# Shaping a nanobody against a bacterial quinol monooxygenase

The target is a bacterial quinol monooxygenase, or possibly one domain of it.

Target sequence: MMRRVKPAMGALTLAAFMLAVGAGRQARALTVPDKPIVRIAEVEIDPAQIEEYKTYLREEIAASVAREPGVLSLSAVAIAGQPASIRLLEVYASDAAYQAHLRTPHFLKYKQGTADMVRSLRLIETEPVMLCAKGGGSYC

The binder is a nanobody of 113 residues, with three variable loops, CDR1 to CDR3, on a supporting framework.

Starting design: QVQLQESGGGLVQPGGSLRLSCAASGTIARIPLLGWYRQAPGKERELVASITSARITNYAESVEGRFTISRDNVKNTLYLQMNSLKPEDTAMYYCRDIVFNSWGQGTQVTVSS

The predicted pose of the binder on its target:
Amino acid sequence: MMRRVKPAMGALTLAAFMLAVGAGRQARALTVPDKPIVRIAEVEIDPAQIEEYKTYLREEIAASVAREPGVLSLSAVAIAGQPASIRLLEVYASDAAYQAHLRTPHFLKYKQGTADMVRSLRLIETEPVMLCAKGGGSYC
Amino acid sequence: QVQLQESGGGLVQPGGSLRLSCAASGTIARIPLLGWYRQAPGKERELVASITSARITNYAESVEGRFTISRDNVKNTLYLQMNSLKPEDTAMYYCRDIVFNSWGQGTQVTVSS
């Protein structure tokens, strides 16, 4: 009564599948890296509503920076002697981060609540020269 | 900024209907907040309705239940369906990209017997 020897053939088939993993990484490496979005916003506000507008703006900025990893910086100032002339420097990690920001509940609350307070808005596309703060920055 | 152009205004009797259209020069699919405004003679411009990119709507109390805002992202068009029209609805109607503060030229709606 002859018993067949057990086949020991399981080890040679694993090496052929290791090459497929590299193609997935190469496809991702061919994509263009996300570019930061850096913008200046020039906002002119109804003088009668400046303090109410600033309340909305402070809430939106605080929520955006605290909740959105892709909002790298939002800084807002009023021009000295021109309290209705607001200027913002806005820094987003990518276009995808900026588009996500525009859909957030806190951004939409700000835009809906201030829509009748804004007399004009101008967005200025920029190319950063240097963006430094204590603790570093993306272009420092 | 997107360019916006309204159409579909006109003269209508009380209780009638109109549908306003707002054509955009670019895609509206990514515009987070669009709206219709109106300005009656001698009055300030007021919000009529707004719609988010997720199609969440908001209406002025004076038009709720009578007007319907909608967006067609394939046709790049914002709509306002106006039913049960009243003389008080007589105004110039404007579409707006609320986020970027872009306005159309307006279309006149006149409701009179």

Numbering is sequential along each chain and follows no antibody scheme. All structures and binding outcomes here are computed predictions, not measurements.

The site centers on a helical surface of the target that includes Y98, L102, R103, F107, L108, K111, Q112, A115 and D116. Nearby lie a strand carrying R119, L121 and L123, and the target's N-terminal segment.

At the start, binder R30 forms a salt bridge with target D95 and rests on Q99, while binder P32 and L33 meet target L102 and Q112, respectively. In CDR3, R96 contacts target A115, V99 lies against target F107 and K111, F100 meets target L123, and N101 meets target L121. Each trial changes the best design so far, called the parent.

## Trial 1: N58→L

In this binder, N58→L is predicted to boost binding. The CDR2 asparagine has no steady partner, whereas leucine lies against target Q112. The pose shifts: framework Y37 hydrogen-bonds to the backbone of target A115, and framework L47 meets A115 and makes a backbone hydrogen bond to target D116. Binder R30, R96 and V99 each give up a contact. The benefit may come from this reseating as much as from leucine itself. The change is carried forward.

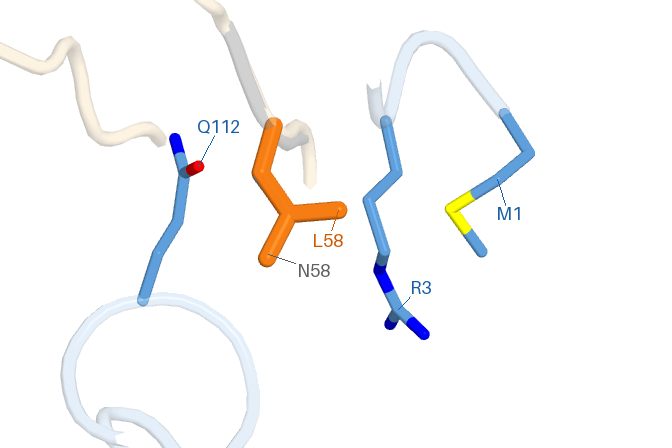
N58→L near target M1, R3 and Q112, with the old binder laid onto the new pose, the old side chain gray, the new one orange and target residues blue. Only one of the repeated predictions is pictured each time, with dashes for its possible hydrogen bonds; a bond that most other predictions lack is treated as absent in the text.

## Trial 2: N101→S

Set against the parent, the N101→S variant is expected to bind far more weakly. In CDR3, N101 rests on target L121 and hydrogen-bonds to its backbone. With serine, no reliable pose emerges, perhaps because the shorter side chain cannot reach that backbone. N101 stays.

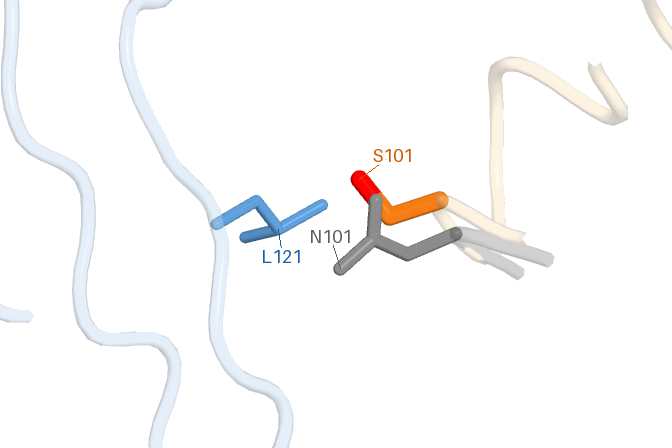
N101→S beside target L121.

## Trial 3: S53→F

After S53→F, the binder shows a large gain in predicted affinity. The CDR2 serine only grazes target L108, while phenylalanine packs against both L108 and R103. The ring probably covers a nonpolar patch formed by the leucine and the hydrocarbon stem of the arginine. This variant becomes the parent.

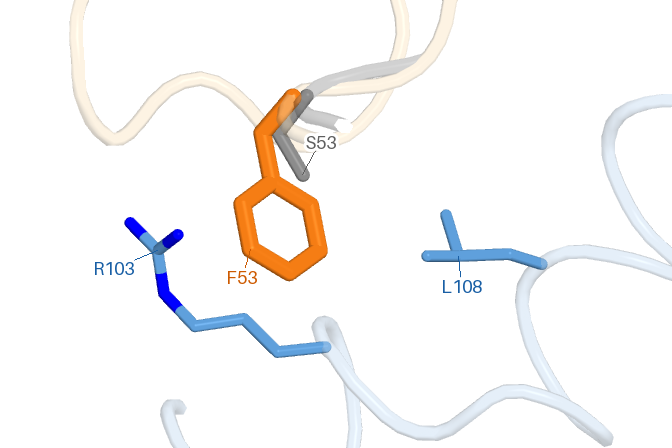
S53→F beside target R103 and L108.

## Trial 4: V99→L

Here V99→L sharply lowers modelled binding. The CDR3 valine sits on target L102 and F107, and leucine keeps both while adding K111. However, the pose moves, and framework Y37 and L47 lose their hydrogen bonds to target A115 and D116. The longer side chain seems to buy a local contact at the expense of distant ones. V99 is retained.

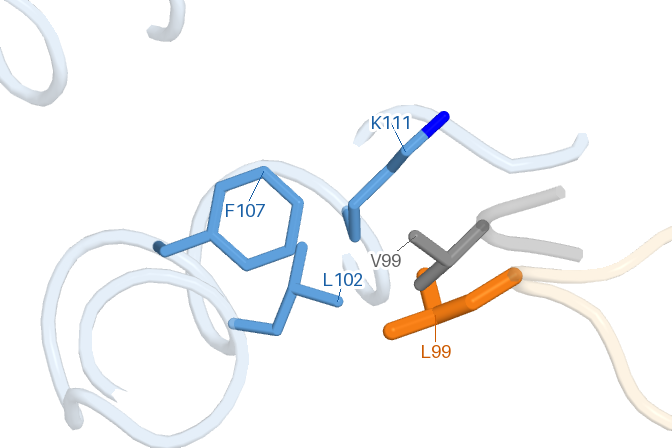
V99→L with target L102, F107 and K111.

## Trial 5: A29→W

The computed effect of A29→W on binding is strongly unfavorable. This CDR1 alanine just brushes target R103, and the tryptophan variant cannot be placed with confidence. So slight a contact does not explain the loss, though the bulky ring might disturb the loop. The parent stands.

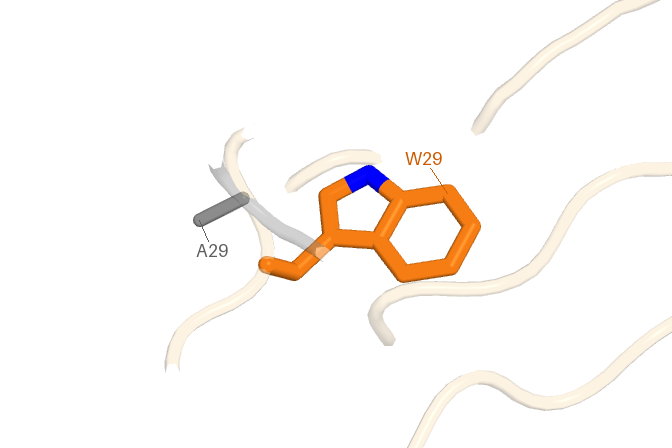
A29→W, with no target residue close enough to be drawn.

## Trial 6: L33→Y + I98→F

In this binder, L33→Y + I98→F greatly reduces predicted binding. In the parent, L33 of CDR1 lies against target K111 and Q112, and I98 of CDR3 against target A115. The variant has no dependable pose. Rigid rings may fit poorly where aliphatic chains sat, but this trial cannot divide the blame. Neither change is kept.

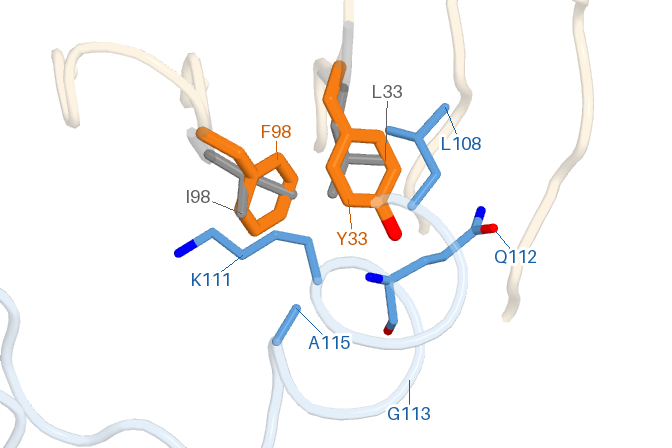
L33→Y + I98→F laid onto the parent's pose, near target L108, K111, Q112 and A115.

## Trial 7: P32→K

Compared with the parent, the P32→K variant is predicted to bind much more weakly. The CDR1 proline touches target L102, and with lysine the binding arrangement becomes uncertain. Proline offers a compact nonpolar surface and restrains the backbone, and a flexible, charged chain probably replaces neither role. P32 stays.

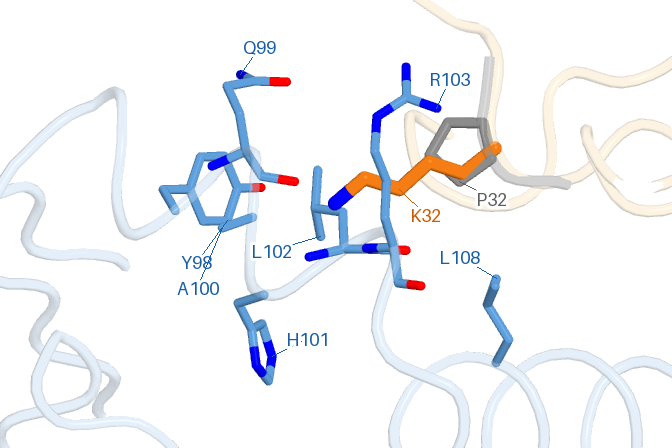
P32→K laid onto the parent's pose, with target residues including L102, R103 and L108.

## Trial 8: F53→S + N101→D

After F53→S + N101→D, the binder shows a large loss in computed affinity. Serine gives up target R103 and hardly reaches L108, the pose shifts, and binder F100 leaves target L102. Aspartate preserves the asparagine's packing and hydrogen bond with target L121. Given trial 3, losing the ring could suffice to explain the result, so the cost of the new charge is unknown. Both changes are dropped.

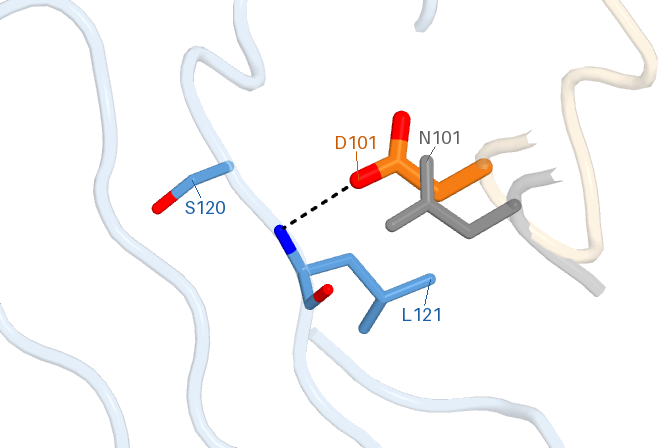
N101→D beside target S120 and L121.

## Trial 9: F53→L + F100→V

Here F53→L + F100→V lowers predicted binding steeply. Binder F53 covers target R103 and L108, and F100 in CDR3 covers target Y98 and L102. Neither smaller replacement holds a steady contact, which suggests insufficient reach. Binder P32 also trades target L102 for L108, and binder Y37 and T52 lose contacts. The two effects cannot be separated, and both rings stay.

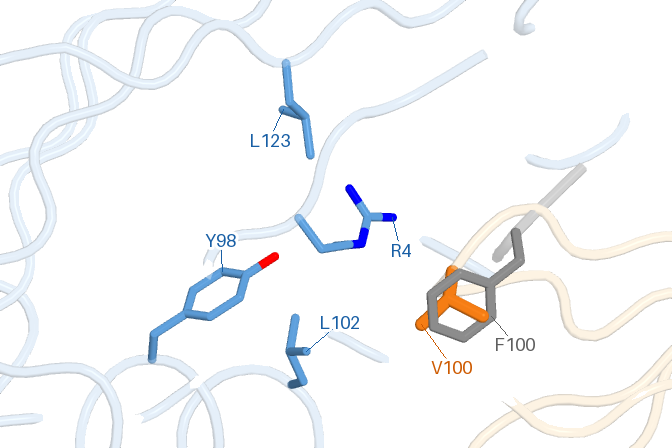
F100→V with target R4, Y98, L102 and L123.

## Trial 10: I98→Y

The modelled effect of I98→Y on binding is strongly unfavorable. Isoleucine rests on target A115, while tyrosine yields no trustworthy pose. Packing on an alanine brings a side chain close to the helix backbone, so there may be little room for a ring, in keeping with trial 6. I98 remains.

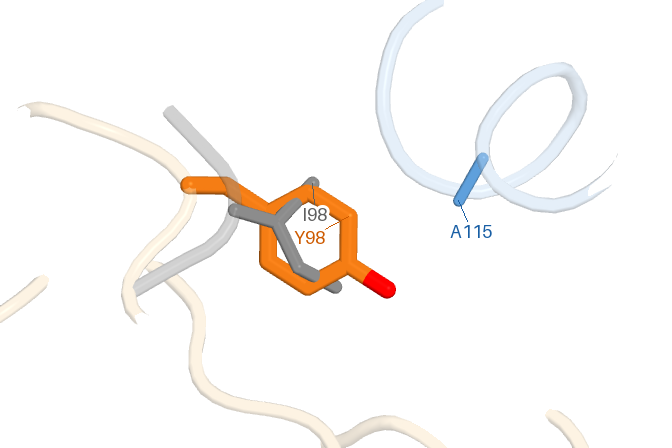
I98→Y laid onto the parent's pose, beside target A115.

## Trial 11: F53→P

In this binder, F53→P is expected to reduce binding severely. The ring that covers target R103 and L108 is gone, and the variant has no well-defined placement. Proline lacks phenylalanine's reach and may also distort CDR2. The change is discarded.

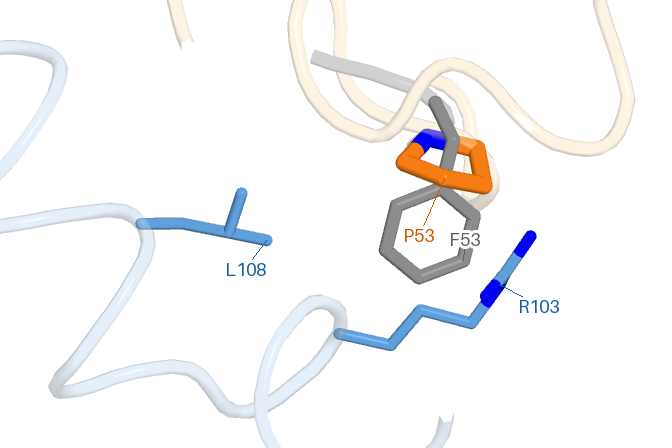
F53→P beside target R103 and L108.

## Trial 12: F100→Y

Relative to the parent, the F100→Y variant is predicted to bind more weakly. Tyrosine keeps target L102 and hydrogen-bonds to Q99, but no longer packs against Y98. Elsewhere, binder E44 gains a salt bridge to target R119, and binder I98 meets target K111. Polar groups must shed water to pair up, so the new bonds may not repay the lost aromatic contact. F100 stays.

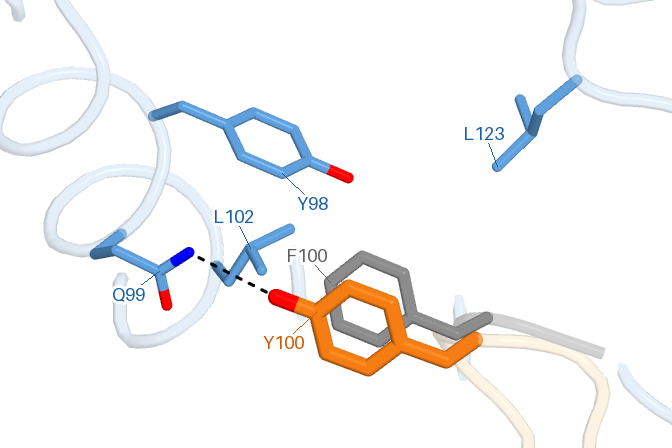
F100→Y with target Y98, Q99, L102 and L123.

## Trial 13: R30→Y

After R30→Y, the binder shows a loss in predicted affinity. This CDR1 position keeps its backbone hydrogen bond to target R103, the ring adds packing there, and binder E44 pairs with target R119. These contacts do not explain the decline. The parent is unchanged.

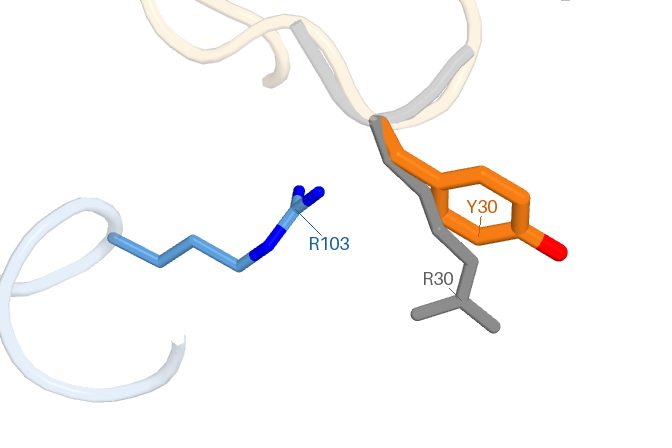
R30→Y beside target R103.

## Trial 14: L33→F

Here L33→F greatly lowers computed binding. Leucine fits against target K111 and Q112, whereas phenylalanine leaves the pose unresolved. Both are nonpolar, so size or shape is the likelier problem, as it may be for tyrosine in trial 6. L33 is retained.

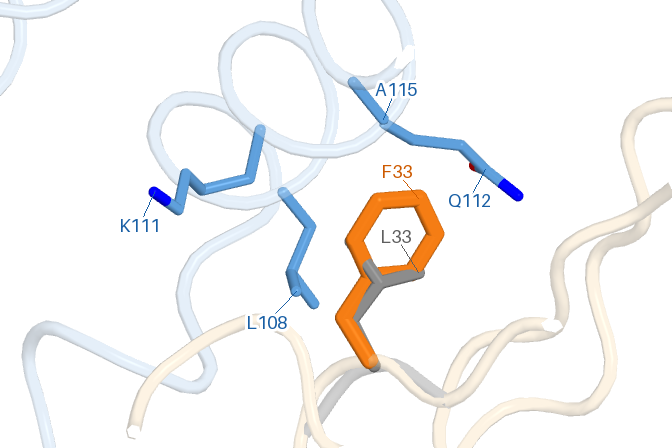
L33→F laid onto the parent's pose, near target L108, K111, Q112 and A115.

## Trial 15: P32→S

The predicted effect of P32→S on binding is strongly unfavorable. Without the proline that meets target L102, there is again no reliable pose. Since small serine fares poorly just as long lysine does, the loss of proline itself probably matters. P32 stays.

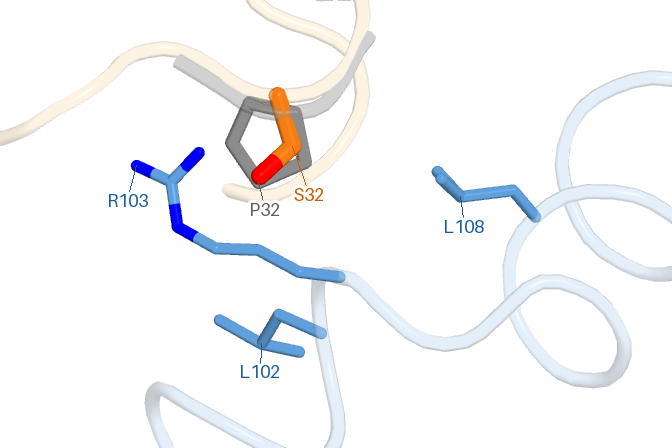
P32→S laid onto the parent's pose, near target L102, R103 and L108.

## Trial 16: A54→D + I56→T

In this binder, A54→D + I56→T boosts modelled binding. Both positions lie in CDR2. Alanine has no steady partner, and aspartate only skims target P7. Threonine keeps the backbone hydrogen bond to target Q112 and adds packing against K6. More polar residues may suit the surroundings of that lysine, but neither change can be credited alone. Both are carried forward.

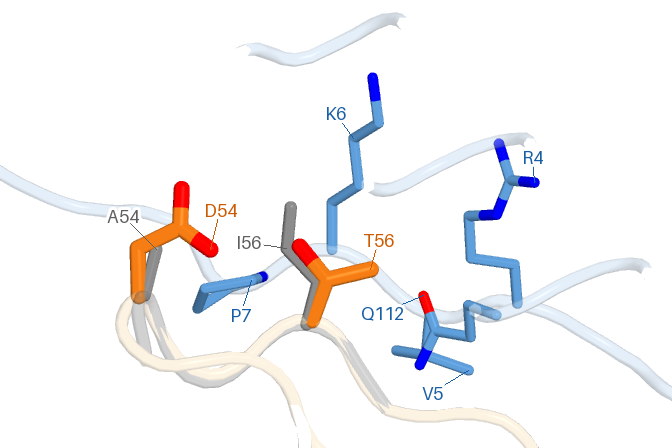
A54→D + I56→T near target K6, P7 and Q112, with the old binder laid onto the new pose.

## Trial 17: P32→Y + R55→M

Against the new parent, the P32→Y + R55→M variant is expected to bind far more weakly. Tyrosine keeps target L102, adds R103 and hydrogen-bonds to Q99. In CDR2, methionine rests on target P7 as arginine does. The contacts leave the loss unexplained. Earlier trials cast suspicion on removing the proline, but the lost positive charge could also matter. Neither change is kept.

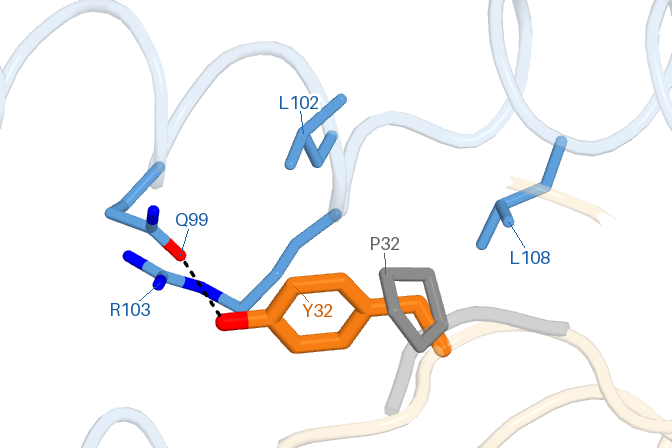
P32→Y with target Q99, L102, R103 and L108.

## Trial 18: T56→H

After T56→H, predicted affinity is about level with the parent's. Histidine loses the packing against target K6 but keeps the backbone hydrogen bond to target Q112, which suggests that the K6 contact is not essential. With no clear gain, T56 stays.

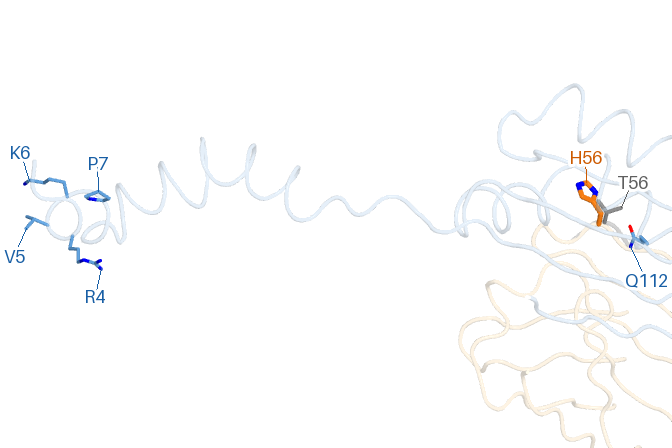
T56→H near target R4, V5, K6, P7 and Q112.

## The final design: S53→F + A54→D + I56→T + N58→L

The best design is the one from trial 16. It is predicted to bind far better than the start, with a confidently modelled interface.

Final sequence: QVQLQESGGGLVQPGGSLRLSCAASGTIARIPLLGWYRQAPGKERELVASITFDRTTLYAESVEGRFTISRDNVKNTLYLQMNSLKPEDTAMYYCRDIVFNSWGQGTQVTVSS

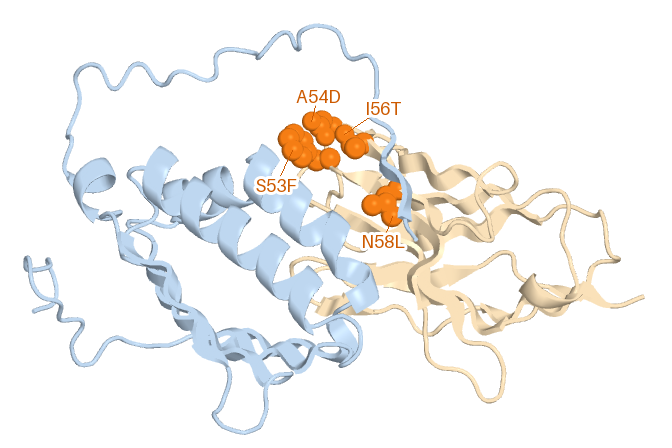
The final complex, with the target pale blue, the binder pale orange and side chains that differ from the start as orange spheres.

## What this target wants from a binder

The predictions favor closely fitted nonpolar packing on the target's helical surface. Phenylalanine is the best residue tried at binder position 53, over target R103 and L108, and at 100, over target Y98 and L102. Compact side chains are preferred nearby: binder P32 on target L102, L33 on target K111 and Q112, I98 on target A115, and V99 on target L102 and F107.

Around this core, the favored design holds the target's backbone, with binder N101 bonding to target L121 and binder Y37 to target A115. Binder T57, Y59 and E61 pair backbone to backbone with target V5, R3 and M1, while leucine at binder 58 bridges that segment and target Q112. Polar residues are accommodated at binder 54 and 56.

The predictions argue against rings at binder 29, 30, 33 and 98, a longer chain at 99, a shorter one at 101, and replacing P32, F53 or F100. They favor preserving the fit of the whole interface over adding contacts at a single position.